Side chains at a nanobody interface with a Geotalea response receiver

The binder covers a surface made mostly of helices and adjoining loops, where small nonpolar side chains lie among histidines and acidic residues. The target is a response receiver from Geotalea, possibly a single domain of the protein, and the binder is a nanobody (VHH).

Target sequence: MASAKNEKKARILIAEDDPMASNLLQNMLDLIGFDTDVAQTGAEAVKMWEQGEYDLITMDVQMPRMDGLTATRIIREKEKATGGHIPIVAMSAHTFSEDEEKGYAAGMDAYLTKPLDLEHGLATIKALIEC

Starting nanobody: QVQLAETGGGLVQPGGARTLSCAASESVRSFAISGWYRQAPGKPRELVAEIYITGYKYYGDSLKGRFTISRDNAANTVNLQMNNLAPEDTALYYCNARLRRRGRLYHYWGQGTQVTVSS

Structure prediction before any mutation:
Amino acid sequence: MASAKNEKKARILIAEDDPMASNLLQNMLDLIGFDTDVAQTGAEAVKMWEQGEYDLITMDVQMPRMDGLTATRIIREKEKATGGHIPIVAMSAHTFSEDEEKGYAAGMDAYLTKPLDLEHGLATIKALIEC
Amino acid sequence: QVQLAETGGGLVQPGGARTLSCAASESVRSFAISGWYRQAPGKPRELVAEIYITGYKYYGDSLKGRFTISRDNAANTVNLQMNNLAPEDTALYYCNARLRRRGRLYHYWGQGTQVTVSS
């Protein structure tokens, strides 16, 4: 019981340009025991990932200027030099099979639809962090 | 390398049932996510069912209720029970697993097993 205060919370980087969507996801993840930070663009997500220590990224596929697929490819390329493989979970309003295949080809590890099903989202995040 | 081998495909009559099995060269209990996908001719591959390391199960929207995914730890398989099959279920069915090893997450695919529902 007492050791729970000494455990490091998993930190999730939320890449999402819509402030209402990012706030909702941030609140949901906080309630279930994760720390979160928000990036509003793909470029910001790459920069924050480089500068911080994160256990997982939720990456909105469609963001202005730099989309989630491009950000993912950049992260995977940089990981060739540094090692590691941060879990990246795609977030998209659509579940078209072609878009999922493009996400996996870019290096994403799982795919979630918006609006988020909390049970499915939690199961996915736990599986990729705790495995 | 993880090897995944699908079995159980074949020709089935409309309304029939079939169980597909995915035998794995590594413990199925260690897979972060594993499941079944299918690809009909001329269509993209689509999700049928996934089972998570936690035991959580997720099904494609149009398949809920007819198909059931499970792990058999003794046989070391990920299984898909398909009921009330129809011609639109005709496809090549693939097993997939995602496994974290030494800080990396790997995707593994089987070669697929064909299910054909006669008209």

All structures and binding effects here are computed, and only experiment could confirm them. Residues are numbered sequentially along each chain, without an antibody numbering scheme. Each mutant is built on and compared with the reference, the best design up to that point.

1. With Y56F, the binder is predicted to bind about as well as the reference. In CDR2, Tyr56 lies against the target's Glu119, His120 and Ala123, and phenylalanine keeps those contacts. The hydroxyl therefore seems dispensable in this design. With no clear gain, Tyr56 stays.

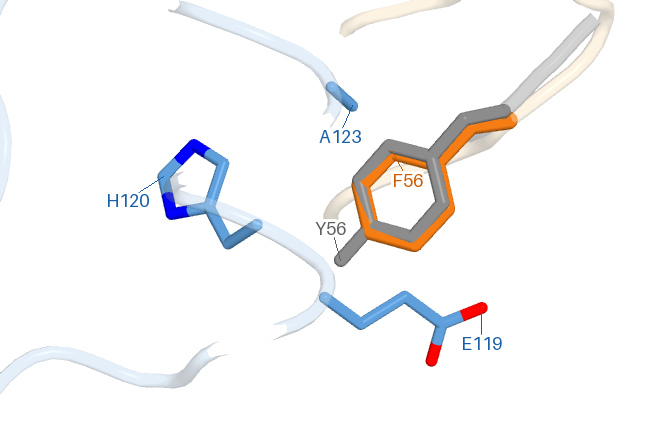
Y56F beside the target's Glu119, His120 and Ala123, with the old side chain gray, the new one orange and target residues blue. These views use one predicted model apiece and draw its polar contacts as dashes; only those that persist from model to model count as bonds in the text.

2. Introducing Y52T increases the predicted affinity. Tyr52 in CDR2 hydrogen-bonds to the target's His120 and Thr124 and touches Ala123. Threonine gives up those bonds and rests on Ala123 and Ala127. Elsewhere, the binder's Ala32 leaves Ala127, and its framework Arg45 gains a salt bridge to the target's Glu101. A smaller side chain may let the binder settle more favorably against the helix. This mutant becomes the reference.

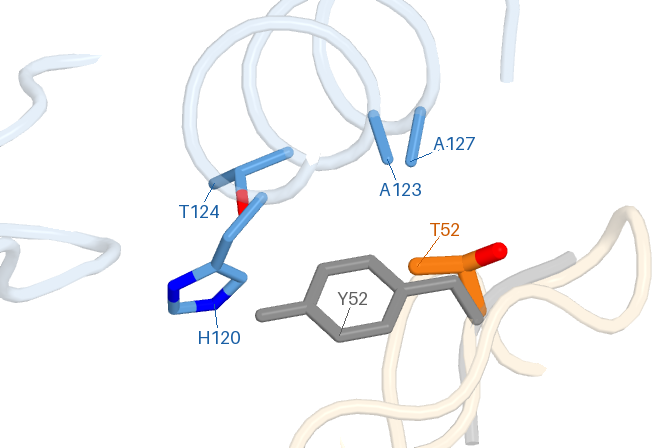
Y52T with the target's His120, Ala123, Thr124 and Ala127.

3. Carrying Y56L, the modelled complex appears far less stable than the reference. Besides its packing, Tyr56 now hydrogen-bonds to the backbone of the target's His120. With leucine, no reliable binding arrangement emerges. Since phenylalanine was tolerated earlier, this site probably needs a flat aromatic ring, and hydrophobicity alone is insufficient.

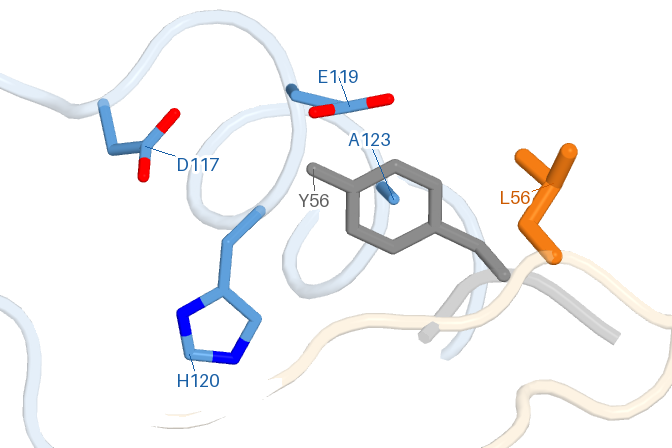
Y56L near the target's Glu119, His120 and Ala123.

4. The R98P mutant's predicted affinity falls sharply. Arg98 in CDR3 hydrogen-bonds to the backbone of the target's Asp109. Proline cannot donate that bond and also restricts the loop's backbone. Either could explain why the binder can no longer be placed with confidence.

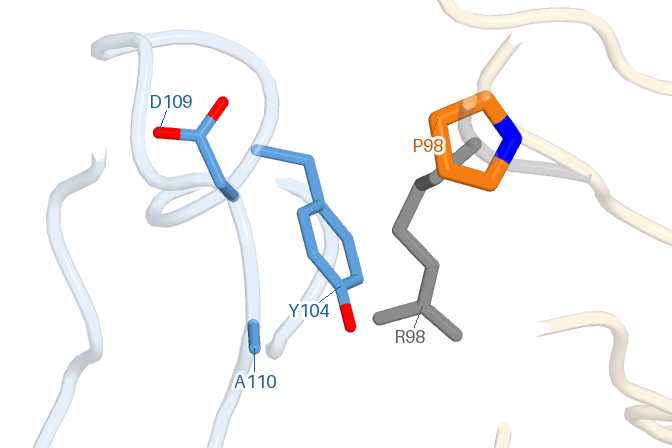
R98P, laid onto the earlier design's pose, with the target's Tyr104, Asp109 and Ala110.

5. With L105N, binding is expected to drop far below that of the reference. Leu105 in CDR3 sits against the target's Asp109 and Leu128, whereas the asparagine mutant has no well-defined position on the target. The two side chains are similar in size, which suggests that nonpolar character matters here.

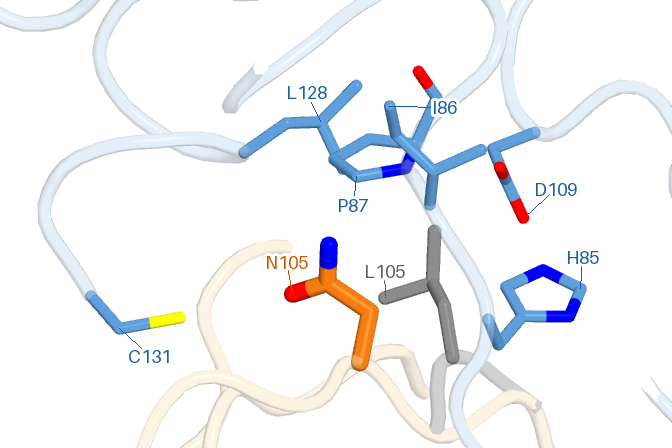
L105N among the target's His85, Pro87, Asp109 and Leu128.

6. The binder carrying R100N is predicted to underperform the reference. Arg100 in CDR3 hydrogen-bonds to the backbone of Leu128 and Cys131, at the target's C-terminal end. Asparagine still touches Cys131 but makes neither bond. It is probably too short to reach the carbonyls, which make good partners for arginine's positively charged tip.

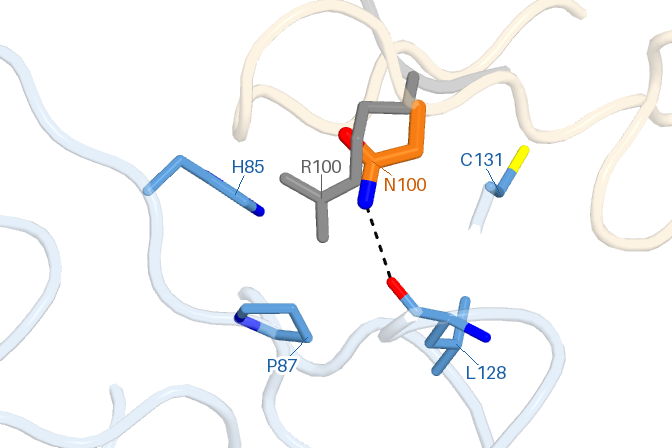
R100N near the target's Leu128 and Cys131.

7. Introducing Y58S greatly decreases the predicted affinity. Tyr58 in CDR2 leans on the target's His120, and with serine the complex takes no dependable shape. Serine retains a hydroxyl but lacks the ring, so lost packing against the histidine is the likely cause.

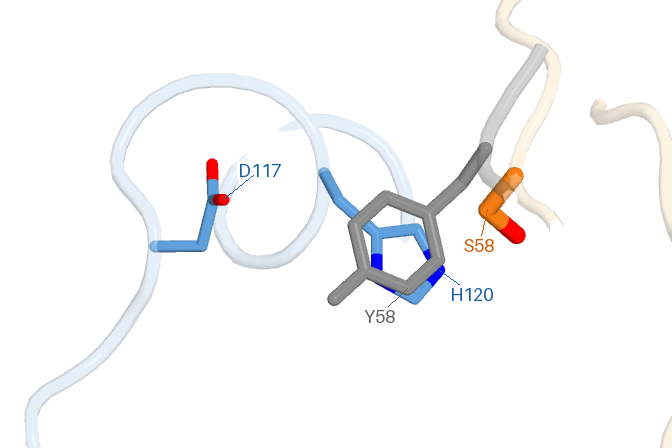
Y58S with the target's Asp117 and His120.

8. Carrying S30N/Y58F, the modelled complex appears about as stable as the reference. Ser30 in CDR1 only grazes the target's Cys131, and asparagine makes no lasting contact. Phe58 preserves the packing on His120. This fits a need for the ring at 58, although the replacements are not tested separately. Neither is kept.

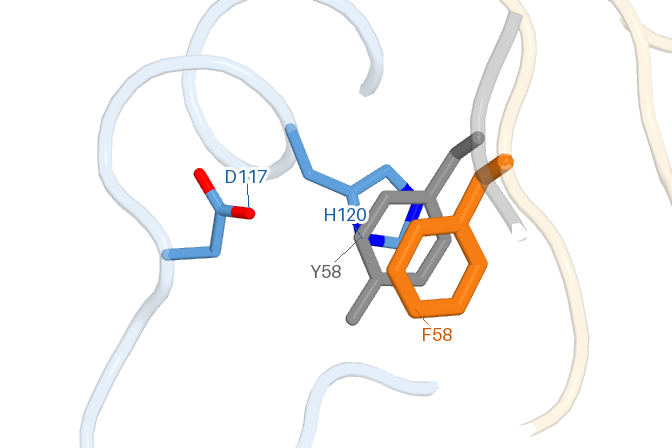
Y58F beside the target's Asp117 and His120.

9. The R100I mutant's predicted affinity decreases. Isoleucine contacts the target's Leu128 and Cys131, and the binder's Ile53 also reaches Cys131, but arginine's backbone hydrogen bonds are gone. The extra nonpolar contact apparently does not make up for them. As with asparagine, the result points to a long hydrogen-bond donor, and Arg100 stays.

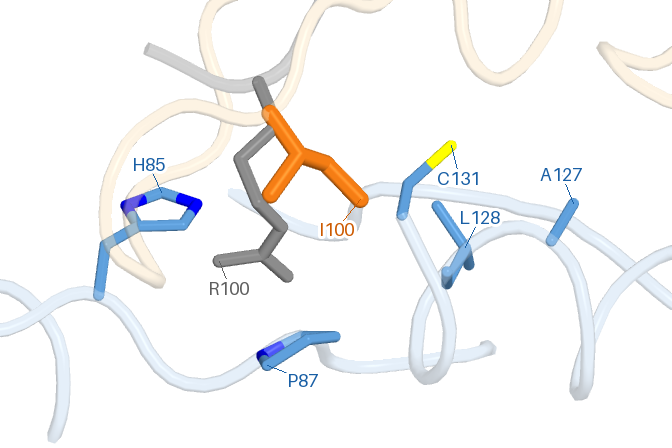
R100I near the target's Ala127, Leu128 and Cys131.

10. With L105I, binding is expected to increase relative to the reference. Isoleucine keeps leucine's contact with the target's Asp109 but trades Leu128 for His85 and Pro87. Size and hydrophobicity hardly change, so branching closer to the backbone probably suits the shape of these target loops. Ile105 is carried forward.

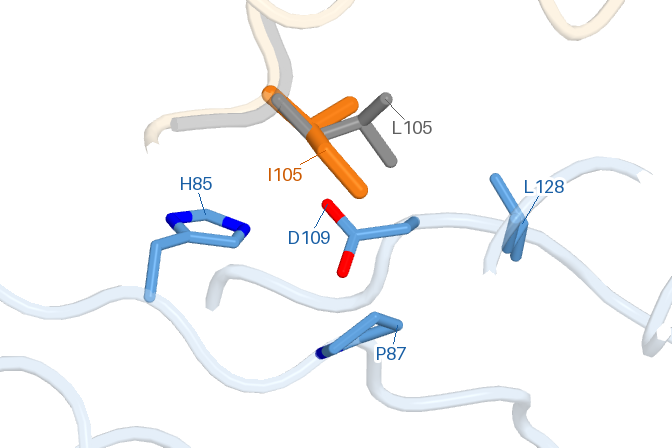
L105I among the target's His85, Pro87, Asp109 and Leu128.

11. The binder carrying R104V is predicted to outperform the reference. Arginine and valine at this CDR3 position both touch the target's His85, and the neighboring Ile105 gains contact with the target's Cys131. The contacts explain little, though a compact side chain may help the loop settle. Val104 joins the reference.

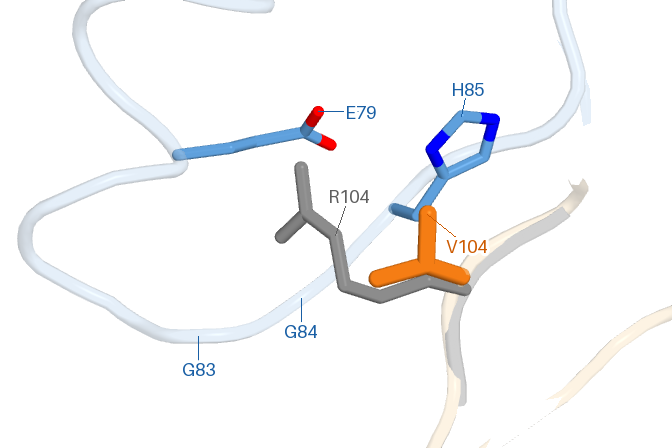
R104V near the target's Gly83, Gly84 and His85.

12. Introducing Y56K lowers the predicted affinity steeply. Lysine holds none of tyrosine's contacts with the target's Glu119, His120 and Ala123, despite the opposite charge on Glu119. The binder's Ile53 also leaves Ala127, and its Tyr37 and Arg98 lose hydrogen bonds to the target's Tyr104. These distant losses suggest that the ring at 56 helps position the whole binder.

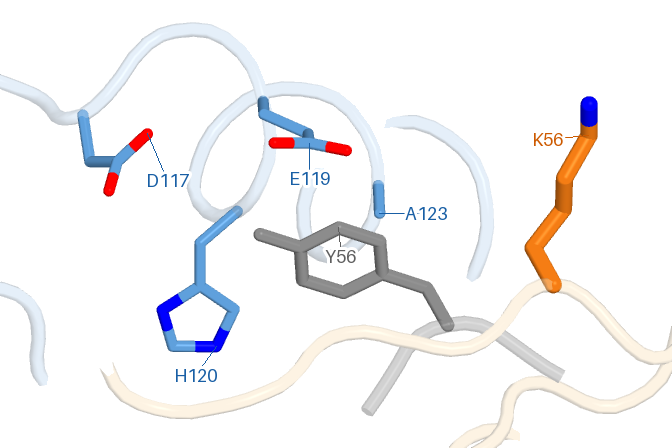
Y56K near the target's Glu119, His120 and Ala123.

13. Carrying R100N/I105F, the modelled complex appears much less stable than the reference. Arg100 by now bonds to the backbone of the target's His85, Leu128 and Cys131, while asparagine merely brushes Cys131. Phe105 keeps His85, Pro87 and Cys131 but exchanges Asp109 for Leu128. The binder's Val104 gains the target's Gly84, and its Thr52 loses Ala123. R100N was already unfavorable alone; the bulky ring may add to the cost, but its share is unknown.

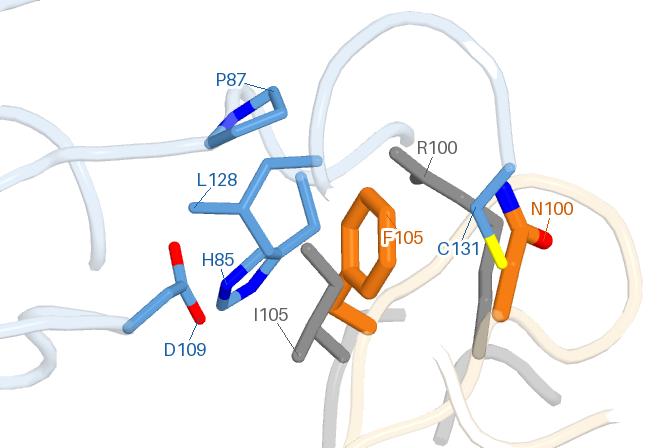
R100N/I105F with the target's His85, Pro87, Asp109, Leu128 and Cys131.

14. The R98Y mutant's predicted affinity declines severely. In the reference, Arg98 hydrogen-bonds to the target's Tyr104 and the backbone of Asp109. With tyrosine, the binder's placement is uncertain. Tyrosine lacks proline's backbone restriction, so the two results together suggest that arginine's reach, charge or hydrogen bonding is what counts.

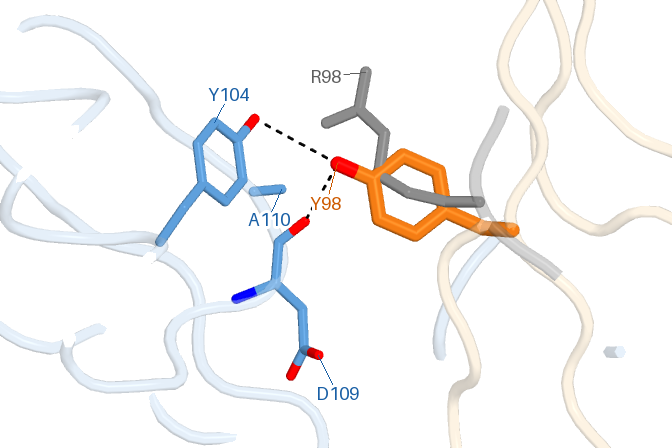
R98Y near the target's Tyr104, Asp109 and Ala110.

15. With T54N/H107I, binding is expected to improve on the reference. In CDR2, Thr54 has no persistent target contact, whereas asparagine hydrogen-bonds to the target's Glu130. In CDR3, Ile107 retains histidine's packing on the target's Tyr104 but drops the Asp109 contact and a bond to the Met108 backbone. The binder's Tyr58 gains Asp117, its Tyr37 loses the bond to Tyr104, and its Pro44 leaves Ser97. The new hydrogen bond or a more nonpolar partner for Tyr104 could be responsible, but neither replacement is isolated. Both are kept.

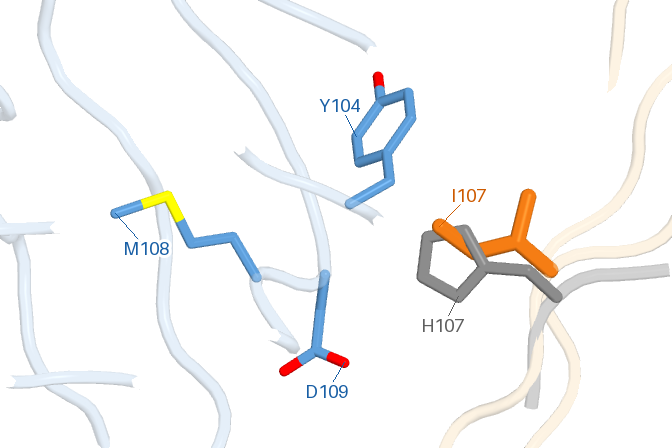
H107I beside the target's Tyr104, Met108 and Asp109.

The best design overall carries Y52T/T54N/R104V/L105I/H107I. It is predicted to bind far better than the starting nanobody, with a confidently modelled interface.

Final nanobody: QVQLAETGGGLVQPGGARTLSCAASESVRSFAISGWYRQAPGKPRELVAEITINGYKYYGDSLKGRFTISRDNAANTVNLQMNNLAPEDTALYYCNARLRRRGVIYIYWGQGTQVTVSS

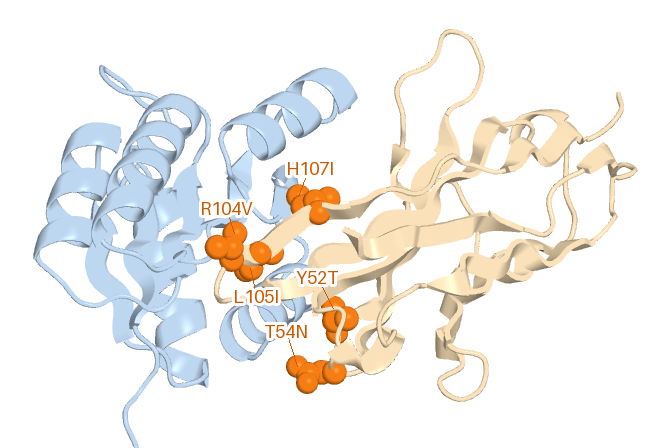
The whole final complex, with the target pale blue, the binder pale orange and side chains that differ from the start as orange spheres.

Against this target, the predictions favor aromatic rings at binder positions 56 and 58, around the target's His120, and a small threonine at 52, against Ala123 and Ala127. In CDR3 they favor arginines at 98 and 100, reaching the target's Tyr104 and the backbone of Asp109, Leu128 and Cys131. Compact, branched nonpolar residues suit the patch around the target's His85 and Pro87: valine at binder position 104 and isoleucine at 105. Asn54 and Ile107 are supported only as a pair. The predictions argue against removing either ring, exchanging either arginine for the residues tried, or putting a polar side chain such as asparagine at 105.